Engineer: The target is a DUF1330 domain-containing protein from Acidobacteriota: MAWKHSRSPWPRPRARAPATGATCRSIALKTQFDPDDSQFATLRGLDPDAPVAALNLFQFNDRARYAPGDEEYGTEAAEVSGQEAFQRYAASAGQVLADLGGHVAFTTMVDQVMIGPSDPPWHVAAIMVFPSRRAFIEMTMNPEFRAASRHRKAGLANHYQVHLNGAPWVEG

The starting design is a 72-residue minibinder: MLEEMERAADEIRRLAERAARDRRALRRAFFAANQFAQRFQRNPEVRRPASRYYNVLMSFIMSGWARRRRRR

Predicted structure:
Amino acid sequence: MAWKHSRSPWPRPRARAPATGATCRSIALKTQFDPDDSQFATLRGLDPDAPVAALNLFQFNDRARYAPGDEEYGTEAAEVSGQEAFQRYAASAGQVLADLGGHVAFTTMVDQVMIGPSDPPWHVAAIMVFPSRRAFIEMTMNPEFRAASRHRKAGLANHYQVHLNGAPWVEG
Amino acid sequence: MLEEMERAADEIRRLAERAARDRRALRRAFFAANQFAQRFQRNPEVRRPASRYYNVLMSFIMSGWARRRRRR
Repeated sequence: MAWKHSRSPWPRPRARAPATGATCRSIALKTQFDPDDSQFATLRGLDPDAPVAALNLFQFNDRARYAPGDEEYGTEAAEVSGQEAFQRYAASAGQVLADLGGHVAFTTMVDQVMIGPSDPPWHVAAIMVFPSRRAFIEMTMNPEFRAASRHRKAGLANHYQVHLNGAPWVEG
Repeated sequence: MLEEMERAADEIRRLAERAARDRRALRRAFFAANQFAQRFQRNPEVRRPASRYYNVLMSFIMSGWARRRRRR
């Protein structure tokens, strides 16, 4: 059965409403791999021409976890590490980012969380720079980016992304 | 600019190949790859191929780092 592909650039997380007394599920942090509706609403209310630096923290799965609908599911292509799967995404996303005038400011390994919760155990930090919020939104709607997102979701155990004022990285 | 970018990427690749045996090579490869990003990814003339080289280099460097961590 064909499904809707153009309604929203982000699938909403499917949080189950906890049943009465289901405190374990209520206590467990929900893993989120895409912005939710509230986060997008905030983004759309900010200056669309302002540059953005997306600060990312990534925790990789030990092994890639492709979903049943993914092309790789059940094949040798799925038999890779989480980091390897993520690199498939990064290759495609990097090209889309470049096409939109953005760049990666840096990528480096996380040695430890020094202040804040030690769980999740973050592995990599990166900053992606967008010349504008409009460019970030355009990336989320890009078909190649959307197709590649299956690799990101297969590779990541956790993801945290904070949008920073991008001005320090846009002008040299 | 393209030739200069390609030479820089090749130097970083060779340095990253040594990273499995040399922690200084790993550190230098990380530094050089991120300097490569700052220098070439901002230039529209070479931005797209620079992004490709950067992704390949970082994948290679990160794989080397992961192998060293697991052996320790």

How does it sit?

Analyst: All structures and outcomes here are computed, with no experiment behind them. Binder helix 2 follows the target strand from His103 to Met109, hydrogen-bonding to its backbone. Helix 3 spans that strand and the target helix from Gln87 to Asp99.

Engineer: Taking the binder's mutations in turn, what do Gln41Arg and Arg47Gly do?

Analyst: Gln41 touches target His103 and hydrogen-bonds to the Val104 backbone; Arg47 rests on target Ala98 and Gly101. The pair is computed to be unfavorable. No reliable pose emerges, perhaps because glycine removes packing and loosens helix 3.

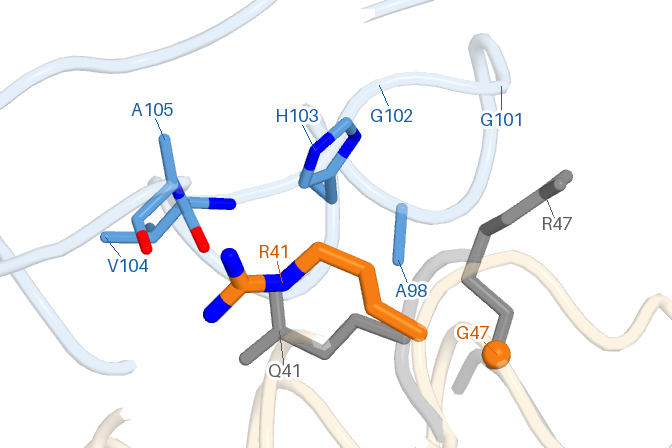
Gln41Arg and Arg47Gly overlaid on the parent's pose near target Ala98 and His103, with old side chains gray, new ones orange and target residues blue. Dashes in these pictures mark polar contacts in a single prediction; some don't hold up in repeat predictions, and the text doesn't count them.

Engineer: And Arg47Ser with Arg48Gln?

Analyst: Alongside Arg47's packing, Arg48 hydrogen-bonds to target Gln95 and forms a salt bridge with Asp99. Predicted affinity falls sharply, and placement becomes uncertain. Losing the charge pair may contribute.

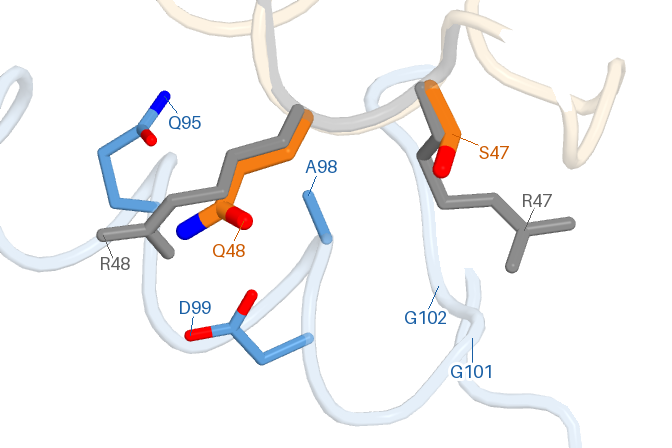
Arg47Ser and Arg48Gln overlaid on the parent's pose near target Gln95 and Asp99.

Engineer: What about Asn34Leu with Arg48Leu?

Analyst: Asn34 meets target Phe106 and bonds to the Thr107 backbone, while Arg48 holds Gln95 and Asp99. The calculation strongly disfavors this variant and leaves its pose unresolved, plausibly because leucine side chains cannot replace those polar bonds.

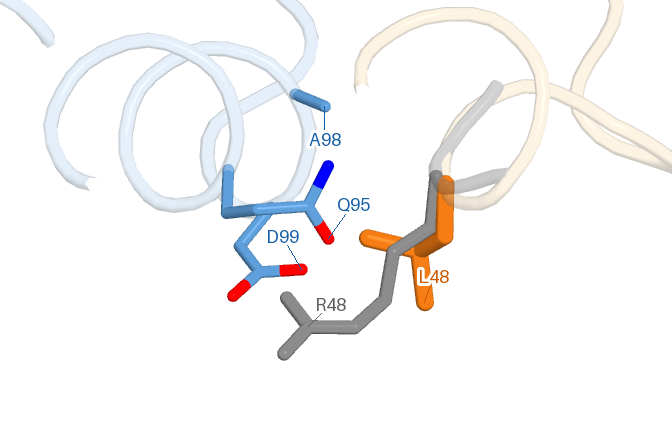
Arg48Leu overlaid on the parent's pose beside target Gln95 and Asp99.

Engineer: Phe30Leu and Asn55Thr?

Analyst: Phe30 lies against target Met109, and Asn55 against Ala91. The modelled interface improves, making this the parent. Leu30 adds target Thr108 and Thr55 adds Ala90, so either may fit more snugly.

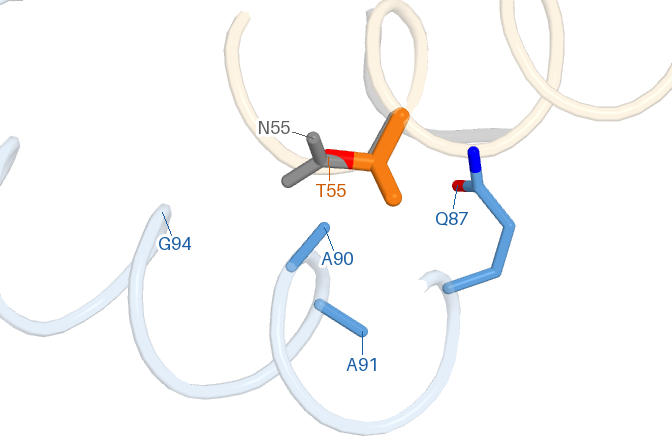
Asn55Thr beside target Ala90 and Ala91.

Engineer: How do Gln41Val and Ser51Gln fare?

Analyst: Both original residues hydrogen-bond to target backbone, at Val104 and Gly94 respectively. The predicted effect is strongly negative, with no dependable pose. Valine lacks a polar tip, and glutamine may be too long for serine's space.

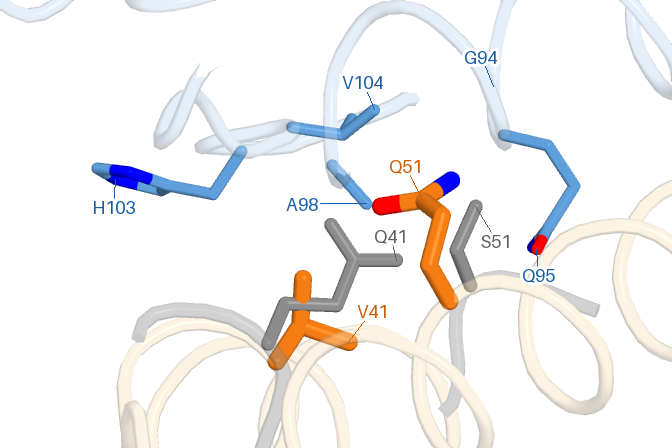
Gln41Val and Ser51Gln near target Val104 and Gly94.

Engineer: Glu11Asp with Ser59Gly?

Analyst: Glu11, in helix 1, has no lasting target contact; Ser59 leans on target Gln87. Predicted affinity is about unchanged, so the parent stays. Gly59 only grazes target Gln83 and Gln87, suggesting that serine contributes little.

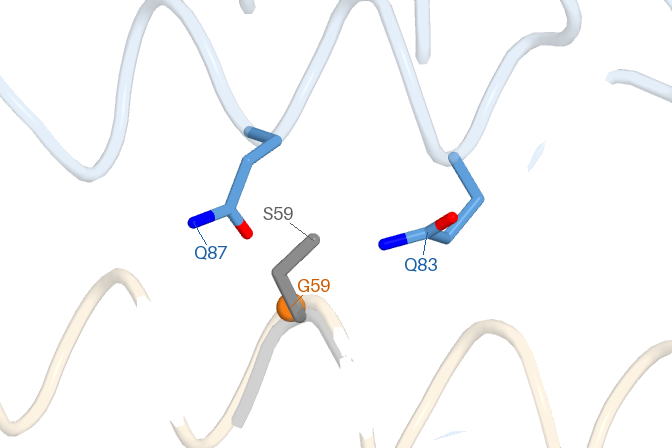
Ser59Gly beside target Gln83 and Gln87.

Engineer: What of Asn34Phe and Arg42Asn?

Analyst: Asn34 starts out by target Phe106 and Thr107. Loop residue Arg42 touches target His103 and, in this parent, bonds to the Trp169 backbone. The modelled interface deteriorates badly, leaving no clear arrangement. Crowding by the ring or loss of arginine's reach could be responsible.

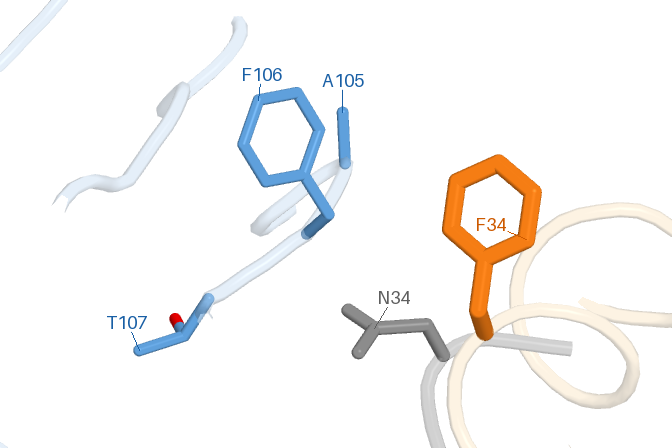
Asn34Phe against target Phe106 and Thr107.

Engineer: Leu30Lys and Ser59Glu?

Analyst: Leu30 covers target Thr108 and Met109, and Ser59 meets Gln87. This is computed to be highly unfavorable, and the binder finds no convincing position. Either new charge may be costly to bury.

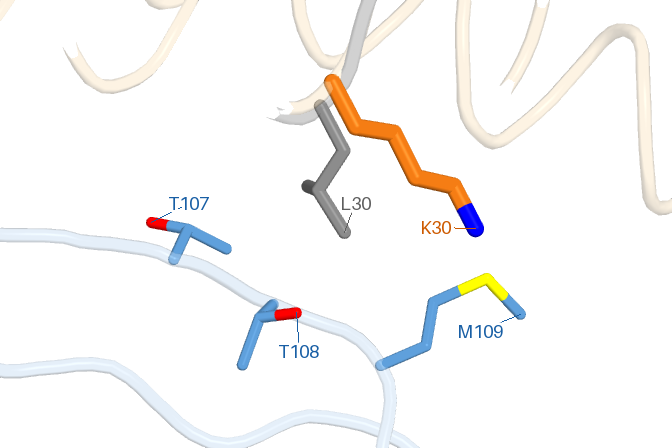
Leu30Lys near target Thr108 and Met109.

Engineer: What happens with Met62Ile and Trp65Met?

Analyst: Met62 contacts target Val124 and bonds through its backbone to Gln83; Trp65 covers target Met109. Predicted affinity falls. The replacements still reach Val124 and Met109, and binder Arg69 gains a hydrogen bond to target Val110 and a salt bridge with Asp111. Losing the broad indole ring may outweigh those gains.

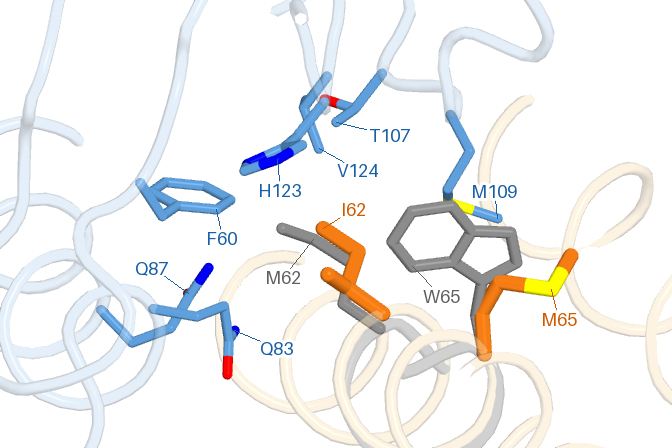
Met62Ile and Trp65Met near target Met109 and Val124.

Engineer: Arg47Lys with Ser59Ala?

Analyst: Arg47 lies over target Ala98 and Gly101, and Ser59 against Gln87. The variant is heavily disfavored by the calculation, with no trustworthy pose. Since position 59 tolerates glycine, suspicion falls on lysine, which keeps the charge but lacks arginine's flat guanidinium group.

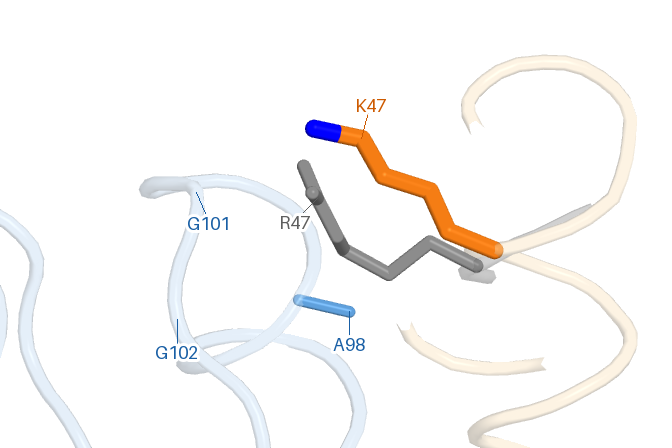
Arg47Lys beside target Ala98 and Gly101.

Engineer: And Arg13Leu with Ala37Ser?

Analyst: Arg13, in helix 1, makes no persistent target contact, and Ala37 just brushes target Val104. The predicted effect is positive, and both mutations enter the parent. Ser37 hydrogen-bonds to the Val104 backbone, a likely reason, though Leu13 could help indirectly.

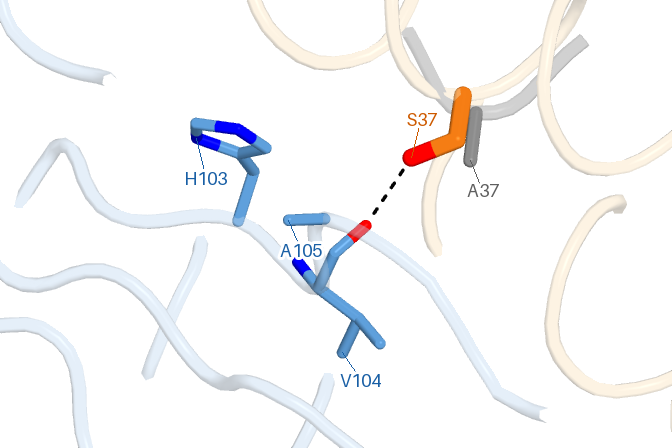
Ala37Ser beside target Val104.

Engineer: Leu30Lys and Tyr54Lys?

Analyst: Leu30 touches target Met109; Tyr54 rests on target Val104 and bonds to Thr107's backbone and side chain. Predicted affinity falls steeply, and the pose is undetermined. Both variants carrying Lys30 suggest that charge suits it poorly, but losing tyrosine's ring and hydroxyl could matter as much.

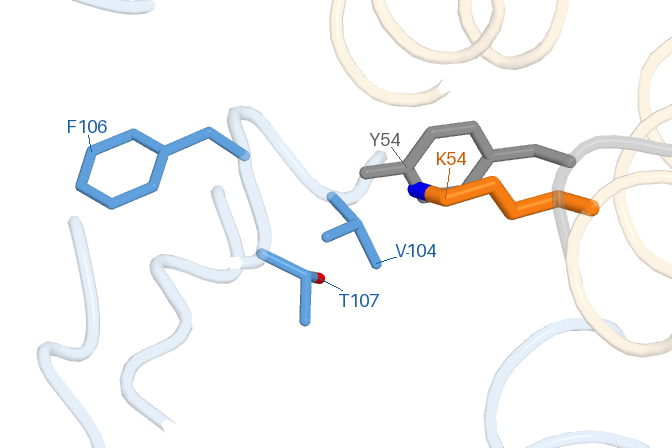
Tyr54Lys near target Val104 and Thr107.

Engineer: How about Arg47Met and Arg48Ala?

Analyst: These arginines engage target Gln95, Ala98, Asp99 and Gly101. The modelled interface deteriorates greatly. Met47 retains only Gly101, and Ala48 skims Ala98. Hydrogen bonds appear elsewhere, but apparently cannot offset losing the salt bridge and binder Tyr54's bond to the target Thr107 side chain.

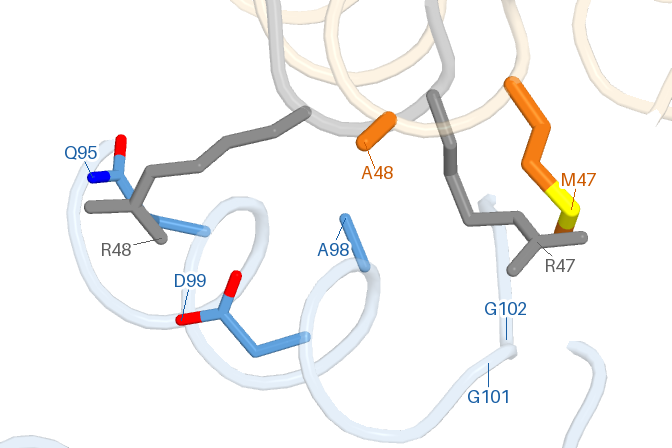
Arg47Met and Arg48Ala near target Ala98, Asp99 and Gly101.

Engineer: Ser51Ala with Arg67Glu?

Analyst: Ser51 bonds to target Gly94, while Arg67 has no regular partner. The predicted effect is neutral, and the parent stands. Ala51 makes only faint contact, and Glu67 meets target Trp3. Small size may matter more than the hydroxyl at 51, unless Glu67 compensates.

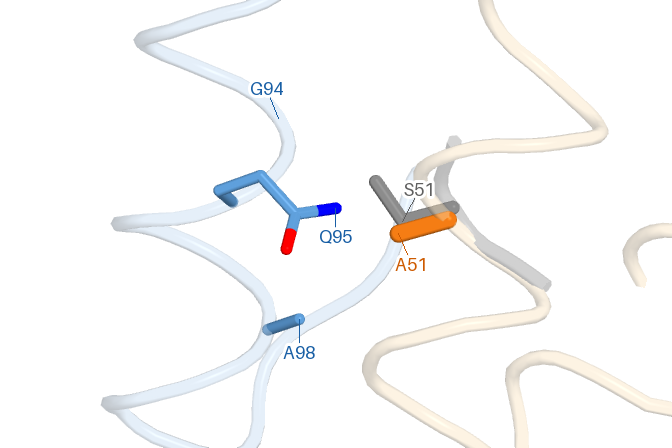
Ser51Ala beside target Gly94, Gln95 and Ala98.

Engineer: Thr55Gly and Ser63Ala?

Analyst: Thr55 sits on target Ala90 and Ala91; Ser63 hardly reaches Gln83. The calculation shows no real preference, so neither is kept. Gly55 loses its contacts, perhaps balanced by binder Met62 gaining target Gln83 and Met109, and Trp65 gaining target His123.

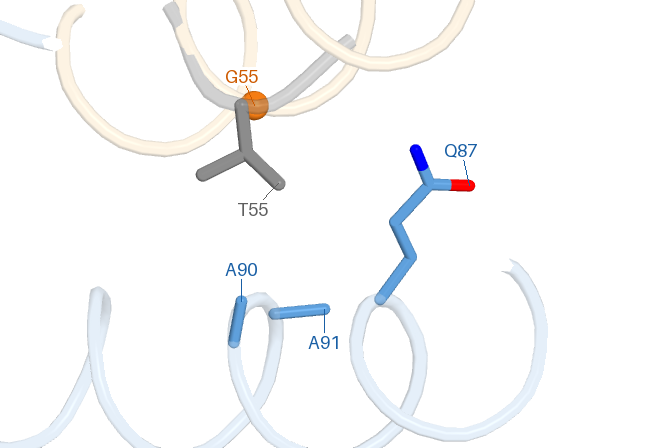
Thr55Gly near target Ala90 and Ala91.

Engineer: What do Arg52Leu and Thr55Leu give?

Analyst: Arg52 contacts target Gln95, and Thr55 the same alanines. The pair is computed to be unfavorable. The leucines retain those partners and Leu55 adds target Gln87, so the contacts do not explain the result.

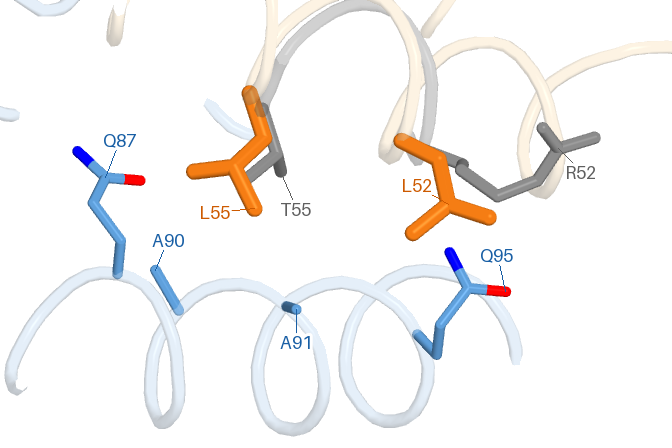
Arg52Leu and Thr55Leu along target Gln87, Ala91 and Gln95.

Engineer: Ser37Thr with Ser63Met?

Analyst: Ser37 bonds to the target Val104 backbone, and Ser63 lightly touches Gln83. Predicted affinity rises, and this becomes the parent. Both replacements make the same contacts as before, leaving the cause unclear.

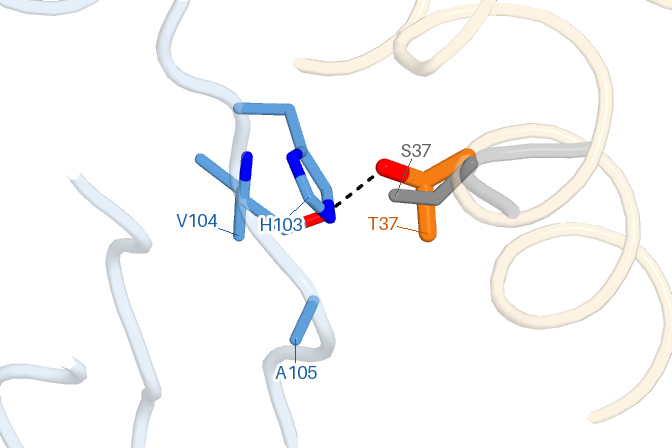
Ser37Thr beside target His103, Val104 and Ala105.

Engineer: And Ser59Gly with Met62Ile?

Analyst: Ser59 meets target Gln87, and Met62 meets Val124. Predicted affinity holds roughly level, so the parent remains. The Gly59 backbone bonds to target Gln83, while Ile62 adds target Trp10, Gln83 and Met109. This tolerance hints that Trp65Met drives the earlier decline with Met62Ile, although the parents differ.

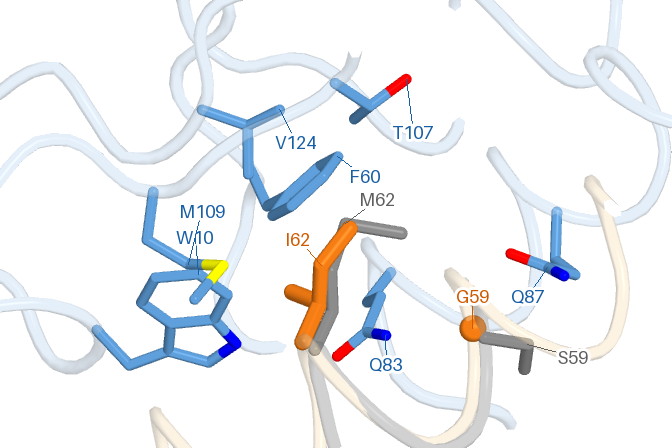
Ser59Gly and Met62Ile near target Gln83, Met109 and Val124.

Engineer: Which design comes out best?

Analyst: The one carrying Arg13Leu, Phe30Leu, Ala37Thr, Asn55Thr and Ser63Met, whose confidently modelled interface is strongly favored over the start: MLEEMERAADEILRLAERAARDRRALRRALFAANQFTQRFQRNPEVRRPASRYYTVLMSFIMMGWARRRRRR

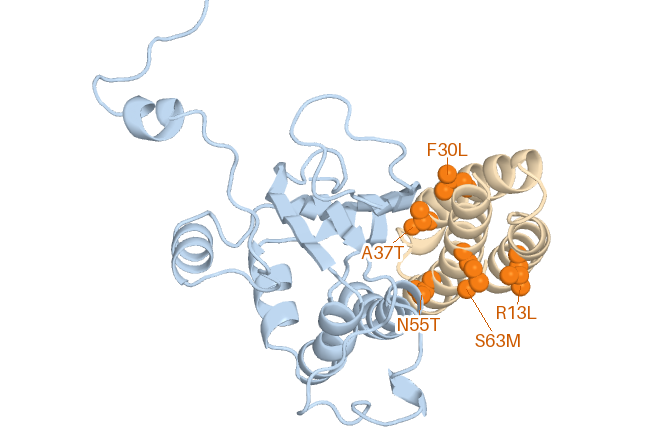
The final complex, with the target pale blue, the binder pale orange and side chains that differ from the start as orange spheres.

Engineer: What does this target want from a binder?

Analyst: Mutations come in pairs, so individual roles are inferred. Along the target strand, the predictions favor backbone hydrogen bonds from a small hydroxyl residue at binder position 37, Gln41 and Tyr54, with Arg42 reaching target Trp169. Around target Met109, they favor nonpolar cover from Leu30 and Trp65. Against the target helix, they favor Arg47 for packing, Arg48 for pairing with target Asp99, and small residues at 51, 55 and 59. They disfavor variants that replace Arg47 or Arg48, put charge at 30, 54 or 59, or place large hydrophobic side chains at 34 or 55.